# Varying a nanobody against a DjlA domain protein

The target is a co-chaperone DjlA N-terminal domain-containing protein from Bacteroidales.

Target sequence: MIQFTTYEKYAIVSVLTQIMNADGIVDPKEEEFMDNFFAEQDIKIADLENCRSMDELISQQIVMQMSVEKLKYVHSLFLSMAEVDGYLHPKEQAIINRLIKMAKMTKGISPYYSL

Starting nanobody and first reference, numbered sequentially rather than by an antibody scheme: QWQLVESGGGLVQAGGSLRLSCTASGFTFGIIMTGWYRQTAGNEREWVAFIFDAGNTMYADSVEGRFTISRDNAKNTVYLQMNSLKPEDTAVYYCAAYRFSEESRTFSYYWGQGTPVTVSS

Backbone model:
């Protein structure tokens, strides 16, 4: 089982929120997905303000610096949230693809290699 | 009382080197990242180099290969070794720390006062 530190969990939530808000419209199914993730990771309502206040540059860098094993998990997590209504929105996919591509490049992995 | 103190700035000729130091006091736990930002006149503050708690480092494209960030935990000090300096590296360099408090569950940025670096052509 993959173990995330507290601030790694908050970075994941921050990046998920950035993806979810990409077009300025929040899908109720995306909100439900987020609530289930919060419950699974023991993230309380009080923690959400801290996730929202987290510096977006730092949150993205924390994700991009994660191990390959962690990156596989978060890549799948991001896609699952973005596809929750059965349709992968182009702006959300673009953000996910850019972050994962940059993470691969940081590790010397081909951008075309599937995680 | 959390405090960051920079030193090592100054005037140097192009092609030269400087080593900046940032010593932290009052910090015990929760540092996510320590790093360097710089600001030129009329522009926004931009990141230069980060070192994360786990030891991973990141560099802005404009400095990668020339600058090296490192940490001495015994001295609570982070260093920025700046080699092959160019006139465009002229800026005020700020040490920054990004901290998470487990107790209050809050993030905070802490900034030094800045140390000027001038690279003459």
């Amino acid at each position: 089982m993959i173990q995330f530190t507290t601030y790694e969990k908050y970075a994941i939530v921050s990046v998920l929120t950035q993806i979810m808000n990409a077009d300025g419209i929040v899908d109720p199914k995306e909100e439900e997905f987020m609530d289930n993730f919060f419950a699974e990771q023991d993230i309380k309502i009080a923690d959400l303000e801290n996730c929202r206040s987290m510096d977006e540059l730092i949150s993205q860098q924390i994700v991009m610096q994660m191990s390959v094993e962690k990156l596989k998990y978060v890549h799948s997590l991001f896609l699952s949230m973005a596809e929750v209504d059965g349709y992968l929105h182009p702006k959300e996919q673009a953000i996910i693809n850019r972050l994962i591509k940059m993470a691969k490049m940081t590790k010397g992995i081909s951008p075309y290699y599937s995680l | 009382q959390w405090q960051l103190v920079e030193s090592g700035g100054g005037l140097v000729q192009a092609g030269g080197s400087l080593r900046l130091s940032c010593t932290a006091s009052g910090f015990t736990f929760g540092i996510i990242m320590t790093g360097w930002y710089r600001q030129t006149a009329g522009n926004e503050r931009e990141w230069v180099a980060f070192i994360f708690d786990a030891g991973n480092t990141m560099y802005a494209d404009s400095v990668e290969g020339r600058f090296t960030i490192s940490r001495d935990n015994a001295k609570n000090t982070v260093y920025l070794q700046m080699n092959s300096l160019k006139p465009e590296d002229t800026a005020v360099y700020y040490c920054a720390a990004y901290r998470f408090s487990e107790e209050s569950r809050t993030f905070s940025y802490y900034w030094g006062q800045g140390t000027p670096v001038t690279v003459s052509s």

Every structure and outcome here is a computed prediction about the interface, with no laboratory measurement behind it.

## 1. Position 58

The first mutant changes methionine 58 to asparagine in the binder's CDR2 loop. The methionine rests against the target's Gln61, Gln65 and Thr106.

The substitution is expected to help, and this mutant becomes the reference. Asn58 touches only Gln61 on the target but hydrogen-bonds to it. A short amide probably suits this polar patch better than a long, greasy chain.

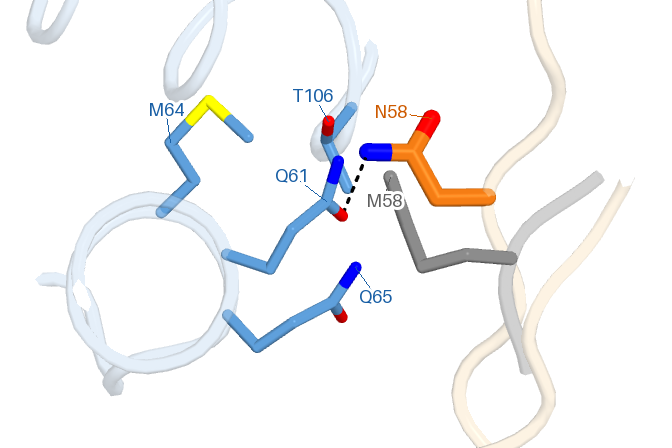
Methionine 58 to asparagine, with the old side chain gray, the new one orange, and target Gln61, Met64, Gln65 and Thr106 blue. These views use one predicted model apiece and draw its polar contacts as dashes; a bond that most other predictions lack is treated as absent in the text.

## 2. Position 33

In CDR1, the substitution is methionine 33 to isoleucine, at a residue that contacts target Ile58.

This is expected to help, so it joins Asn58 in the reference. Ile33 meets the same partner, perhaps favored because it has less flexibility to lose. The contacts alone do not explain the gain: binder Tyr98 actually lets go of target Asp55, and binder Asn58 loses its packing against target Gln61.

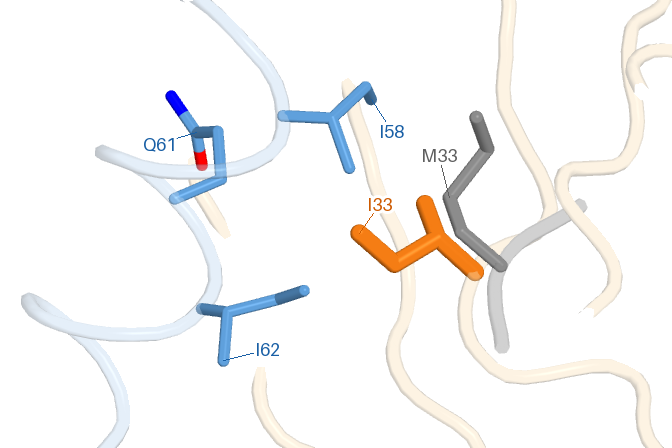
Methionine 33 to isoleucine, beside target Ile58, Gln61 and Ile62.

## 3. Positions 50 and 100

This mutant combines phenylalanine 50 to serine in CDR2 with phenylalanine 100 to isoleucine in CDR3. The first ring covers target Leu57, Ile58 and Gln61, and the second covers target Thr6, Tyr7 and Tyr10.

Together they are expected to hurt badly, and neither is kept. Ser50 hydrogen-bonds to target Gln61, binder Asn58 switches its bond to target Gln65, and Ile100 only grazes the two tyrosines. Thinning two packed patches at once is the likely cost.

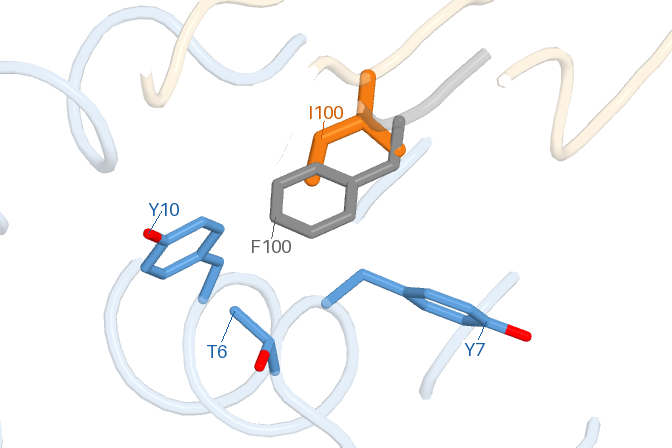
Phenylalanine 100 to isoleucine, near target Thr6, Tyr7 and Tyr10.

## 4. Positions 100 and 104

Two CDR3 substitutions come together: phenylalanine 100 to tyrosine and serine 104 to aspartate. The phenylalanine lies against target Thr6, Tyr7 and Tyr10, while the serine just brushes target Asn50.

The pair is expected to hurt greatly, so the reference stands. Tyr100 keeps all three partners and Asp104 has no lasting contact, leaving no obvious explanation. A poorly accommodated hydroxyl or the added negative charge could be responsible.

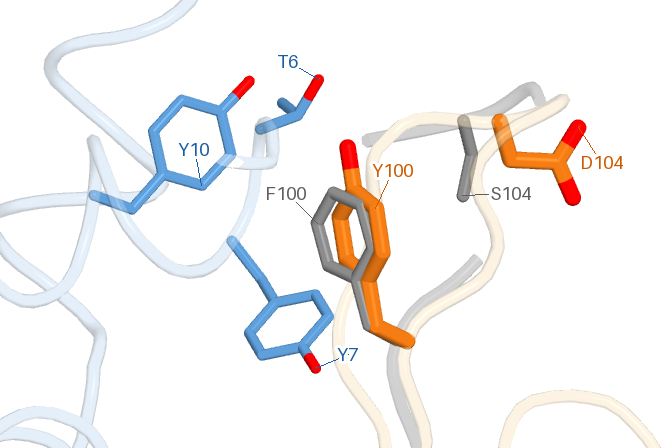
Phenylalanine 100 to tyrosine and serine 104 to aspartate, with target Thr6, Tyr7 and Tyr10.

## 5. Position 50

Now phenylalanine 50 to serine appears alone, replacing the ring that sits on target Leu57, Ile58 and Gln61.

It is expected to hurt and is dropped. Ser50 again bonds to target Gln61, while binder Asn58 trades that partner for target Thr106. The new bond apparently cannot replace the hydrophobic packing. The penalty is smaller than in mutant 3, suggesting that Ile100 adds a cost there.

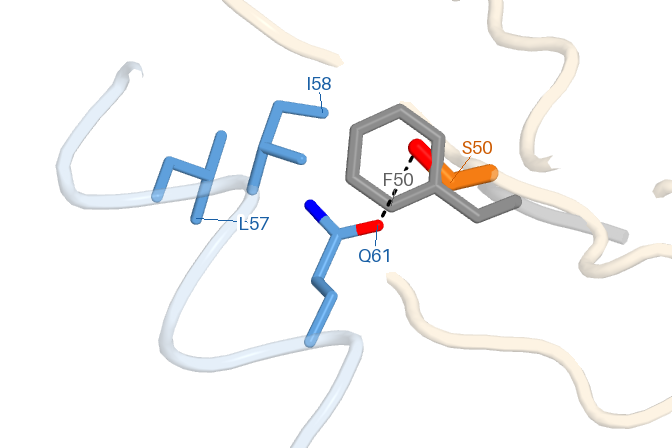
Phenylalanine 50 to serine, facing target Leu57, Ile58 and Gln61.

## 6. Position 105

The substitution here is arginine 105 to glycine in CDR3. The arginine leans on target Tyr10, forms a salt bridge with target Asp47 and hydrogen-bonds through its backbone to target Asn50.

Glycine is expected to hurt severely and is not retained. It scarcely reaches Asn50, and binder Phe100 loses target Thr6 and Tyr10. The missing charge pair may matter, as may a looser loop.

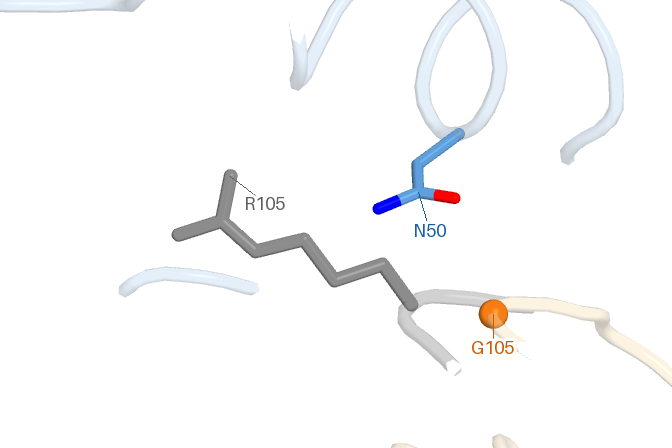
Arginine 105 to glycine near target Asn50, with the old binder laid onto the new pose.

## 7. Position 105

Next comes arginine 105 to isoleucine, again replacing the residue that engages target Tyr10, Asp47 and Asn50.

This too is expected to hurt a great deal, and arginine stays. Ile105 contacts Tyr10 and Asn50 and preserves the backbone hydrogen bond, but cannot form the salt bridge. With so much else intact, the charge pairing with Asp47 is the likeliest missing ingredient.

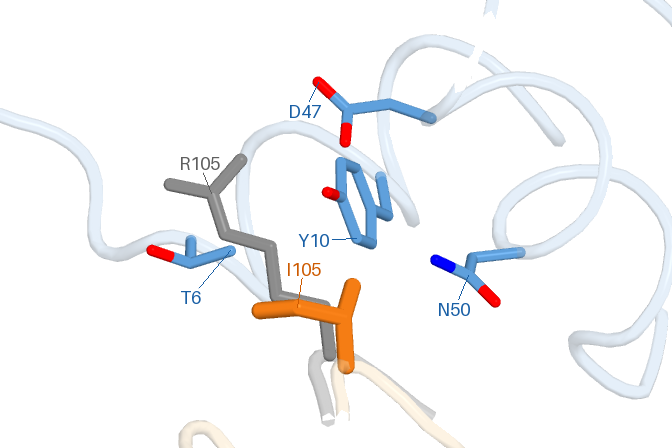
Arginine 105 to isoleucine, among target Thr6, Tyr10, Asp47 and Asn50.

## 8. Position 109

Further along CDR3, this mutant changes tyrosine 109 to valine. The tyrosine hydrogen-bonds to target Asp55 and lies against both it and target Ile58.

The change is expected to make little difference, and the reference is unchanged. Val109 has no steady partner, while binder Phe107 gains contact with target Ile62. Either the tyrosine contributes little, as is common for hydrogen bonds competing with water, or the new contact offsets its loss.

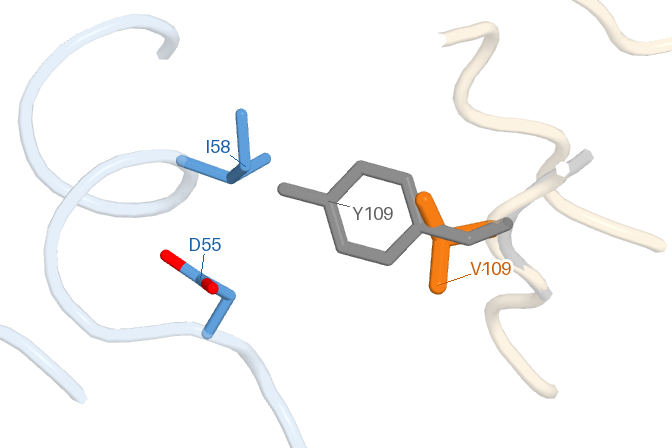
Tyrosine 109 to valine, with target Asp55 and Ile58.

## 9. Positions 52 and 107

Two rings gain hydroxyls: phenylalanine 52 to tyrosine in CDR2 and phenylalanine 107 to tyrosine in CDR3. Phe52 touches target Gln61 and Gln65, and Phe107 touches target Tyr7, Tyr10 and Met54.

The combination is expected to hurt heavily and is set aside. Tyr52 adds hydrogen bonds to target Gln61, and Tyr107 adds one to the backbone of target Asn50. However, Tyr107 leaves both target tyrosines, and binder Phe50 loses target Ile58. The extra bonds may not repay the disturbed packing.

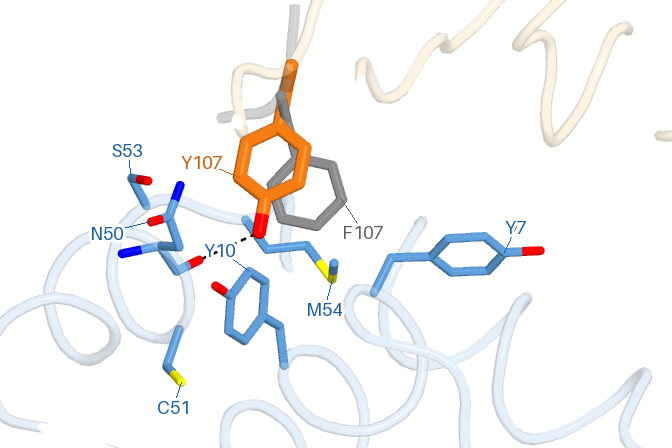
Phenylalanine 107 to tyrosine, amid target Tyr7, Tyr10, Asn50, Cys51, Ser53 and Met54.

## 10. Positions 98 and 107

This mutant pairs tyrosine 98 to proline with phenylalanine 107 to methionine, both in CDR3. Tyr98 rests on target Ile58, and Phe107 on target Tyr7, Tyr10 and Met54.

These substitutions are expected to hurt sharply, and both are discarded. The prediction cannot place this binder reliably, so there are no new contacts to interpret. Proline might distort the base of the loop, and losing two rings could also contribute.

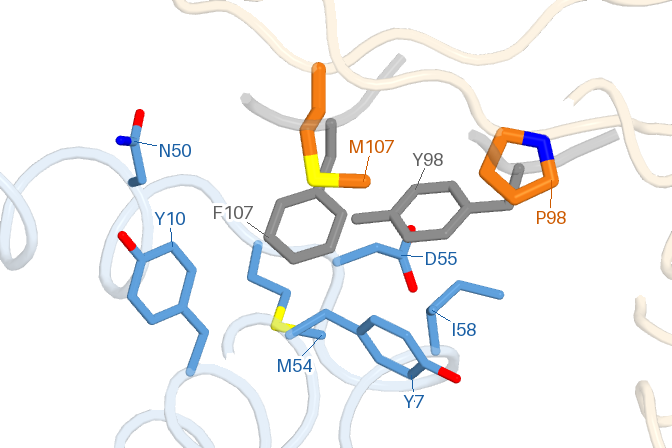
Tyrosine 98 to proline and phenylalanine 107 to methionine, laid onto the reference's pose near target Tyr7, Tyr10, Met54 and Ile58.

## 11. Position 106

The binder's CDR3 receives threonine 106 to histidine. The threonine makes only glancing contact with target Asn50.

Histidine is expected neither to help nor to hurt, so it is not carried forward. It does hydrogen-bond to Asn50, but that bond may merely replace those the two groups would make with water.

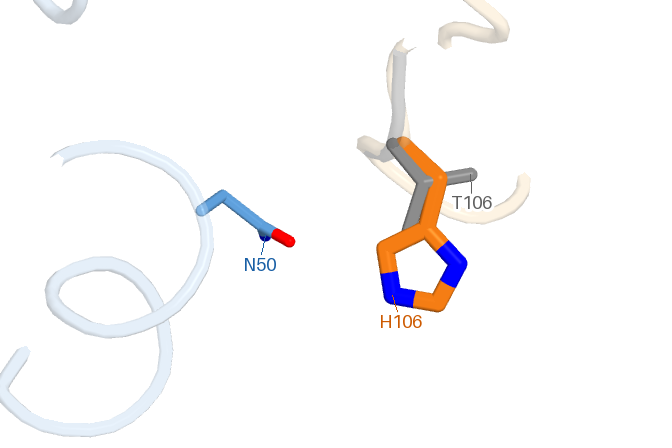
Binder threonine 106 to histidine, next to target Asn50.

## 12. Positions 105 and 109

Here arginine 105 to lysine accompanies tyrosine 109 to arginine. Arg105 engages target Tyr10, Asp47 and Asn50, while Tyr109 contacts target Asp55 and Ile58.

The pair is expected to help, making this mutant the new reference. Arg109 forms a salt bridge with Asp55, and Lys105 lies against target Thr6 and Asp47 without one. The loop's other contacts shift too: binder Glu102 hydrogen-bonds to target Thr6, binder Thr106 meets target Asn50, and binder Phe107 gains a backbone-to-backbone bond with Asn50 while leaving target Tyr7 and Tyr10. Having a positive charge near each aspartate plausibly contributes, though neither substitution can be credited alone.

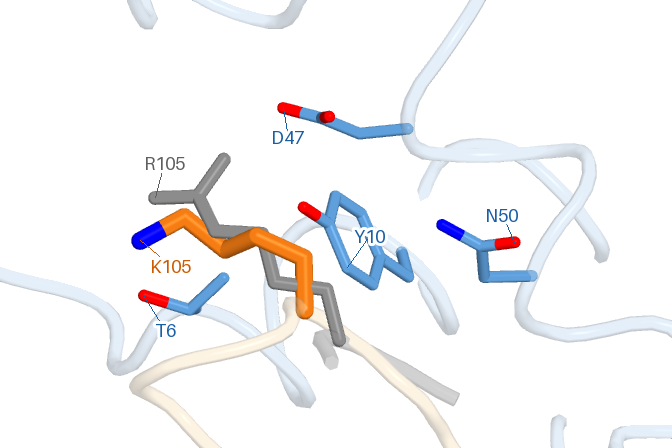
Arginine 105 to lysine, with target Thr6, Tyr10, Asp47 and Asn50.

## 13. Position 32

Back in CDR1, the substitution is isoleucine 32 to methionine. The isoleucine sits against target Tyr7.

Methionine is expected to hurt, so Ile32 remains. The longer chain keeps Tyr7 and also reaches target Ile62, but binder Phe107 loses its backbone hydrogen bond to target Ser53. The extra reach may come at the price of nudging CDR3.

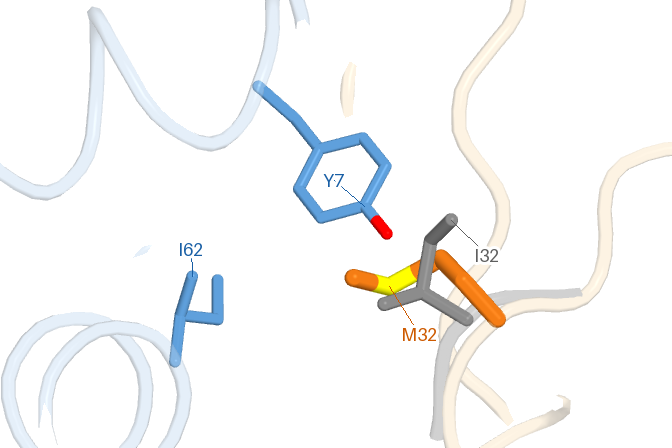
Isoleucine 32 to methionine, beside target Tyr7 and Ile62.

## 14. Positions 100 and 105

This mutant carries phenylalanine 100 to tryptophan and lysine 105 to tyrosine. Phe100 covers target Thr6, Tyr7 and Tyr10, and Lys105 touches target Thr6 and Asp47.

Expected to hurt considerably, the pair is rejected. Trp100 keeps the same partners, while Tyr105 leaves Asp47 and contacts target Thr6, Tyr10 and Asn50. Binder Glu102 and Phe107 lose their respective bonds to Thr6 and Asn50. Lost charge and added bulk are both plausible causes.

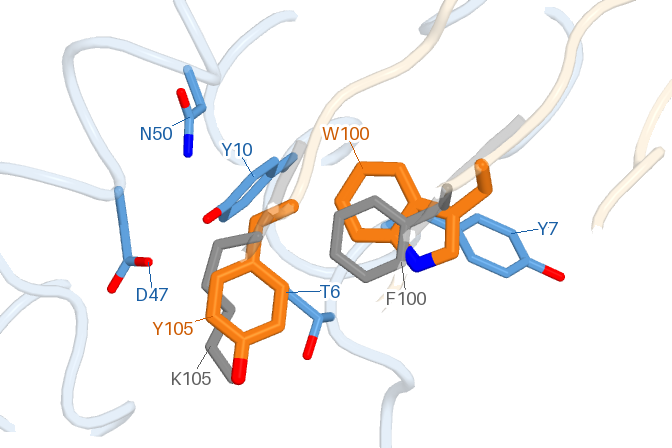
Phenylalanine 100 to tryptophan and lysine 105 to tyrosine, with target Thr6, Tyr7, Tyr10, Asp47 and Asn50.

## 15. Positions 52 and 100

Phenylalanine 52 to tyrosine now joins phenylalanine 100 to tryptophan. Phe52 lies on target Gln61 and Gln65, and Phe100 on target Thr6, Tyr7 and Tyr10.

The changes are expected to hurt, and the reference holds. Tyr52 adds a bond to the Gln61 backbone and Trp100 reaches target Cys51, while binder Lys105 loses Thr6. These contacts do not clearly explain the decline. It is milder than in mutant 14, consistent with a benefit from keeping lysine.

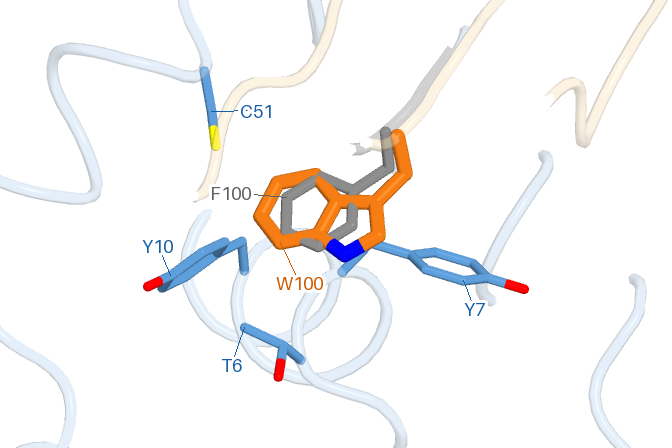
Phenylalanine 100 to tryptophan, against target Thr6, Tyr7, Tyr10 and Cys51.

## 16. Positions 100 and 105

The substitutions are phenylalanine 100 to isoleucine and lysine 105 to glutamine. Between them, the old residues touch target Thr6, Tyr7, Tyr10 and Asp47.

This combination is expected to hurt badly and goes no further. Ile100 retains the ring's partners, and Gln105 hydrogen-bonds to target Tyr10 and, through its backbone, target Asn50. Yet it leaves Asp47, and the contacts that binder Glu102, Thr106 and Phe107 gain in mutant 12 disappear. Lost charge again seems a likely contributor, though isoleucine may share the blame.

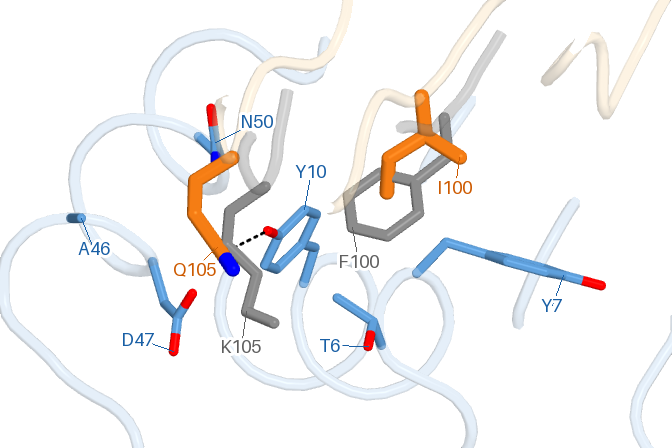
Phenylalanine 100 to isoleucine and lysine 105 to glutamine, near target Thr6, Tyr7, Tyr10, Asp47 and Asn50.

## 17. Positions 108 and 109

In CDR3, serine 108 to histidine comes with arginine 109 to threonine. The serine skims target Ser53, and the arginine pairs with target Asp55.

Together they are expected to hurt, so neither is adopted. Neither new residue holds a steady contact, and binder Lys105 shifts from target Thr6 and Asp47 to target Tyr10 and Asn50. The lost salt bridge may have steadied this loop arrangement, although an effect of histidine cannot be excluded.

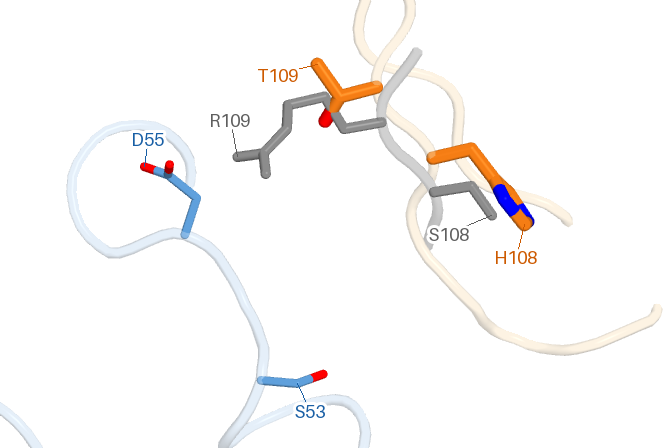
Serine 108 to histidine and arginine 109 to threonine, by target Ser53 and Asp55.

## 18. Positions 98 and 105

This mutant changes tyrosine 98 to phenylalanine and lysine 105 to glycine. The tyrosine contacts target Ile58, and the lysine contacts target Thr6 and Asp47.

The pair is expected to hurt severely, leaving the reference in place. Phe98 still meets Ile58, but Gly105 offers only a backbone bond to target Asn50, which binder Thr106 and Phe107 no longer hold as before. Glycine is the likelier cause, given its effect alone in mutant 6.

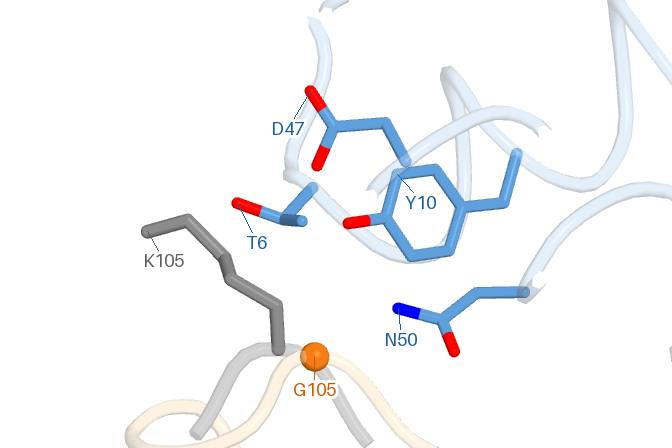
Lysine 105 to glycine, with target Thr6, Tyr10, Asp47 and Asn50.

## What this target wants from a binder

The best design overall is mutant 12, predicted to be far better than the start and to have a confidently modelled interface. It carries methionine 33 to isoleucine, methionine 58 to asparagine, arginine 105 to lysine and tyrosine 109 to arginine.

Final sequence: QWQLVESGGGLVQAGGSLRLSCTASGFTFGIIITGWYRQTAGNEREWVAFIFDAGNTNYADSVEGRFTISRDNAKNTVYLQMNSLKPEDTAVYYCAAYRFSEESKTFSRYWGQGTPVTVSS

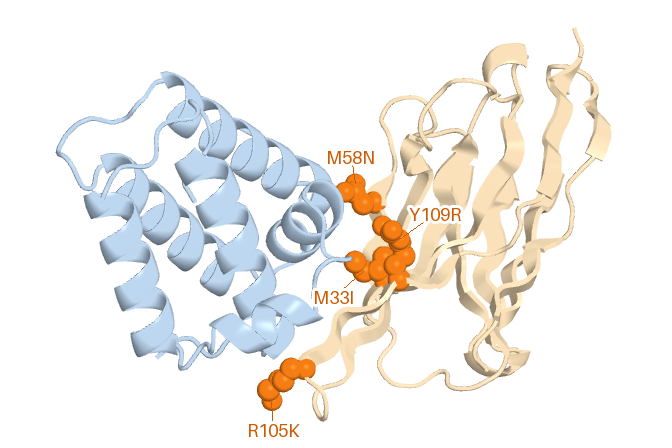
The whole final complex, with the target pale blue, the binder pale orange and the side chains that differ from the start as orange spheres.

The predictions favor hydrophobic cover for Leu57 and Ile58 on a target helix, supplied by binder Ile33, Phe50 and Tyr98 with framework Tyr37 and Trp47. Alongside, they favor a small amide at binder position 58 to hydrogen-bond with target Gln61, and isoleucine over methionine at binder position 32. Phenylalanine remains the preferred choice at binder positions 52, 100 and 107, though these change only in double mutants.

In CDR3, the predictions favor positive charge facing the target's aspartates. Every mutant without lysine or arginine at position 105, near target Asp47, fares far worse. Arginine at 109, opposite target Asp55, is favored in company with Lys105.

The changes to avoid, by these predictions, are neutralizing position 105 and giving up ring packing for a hydrogen bond. Added bulk and hydroxyls on the interface rings also deserve caution, since a mutant can gain contacts and still fare worse.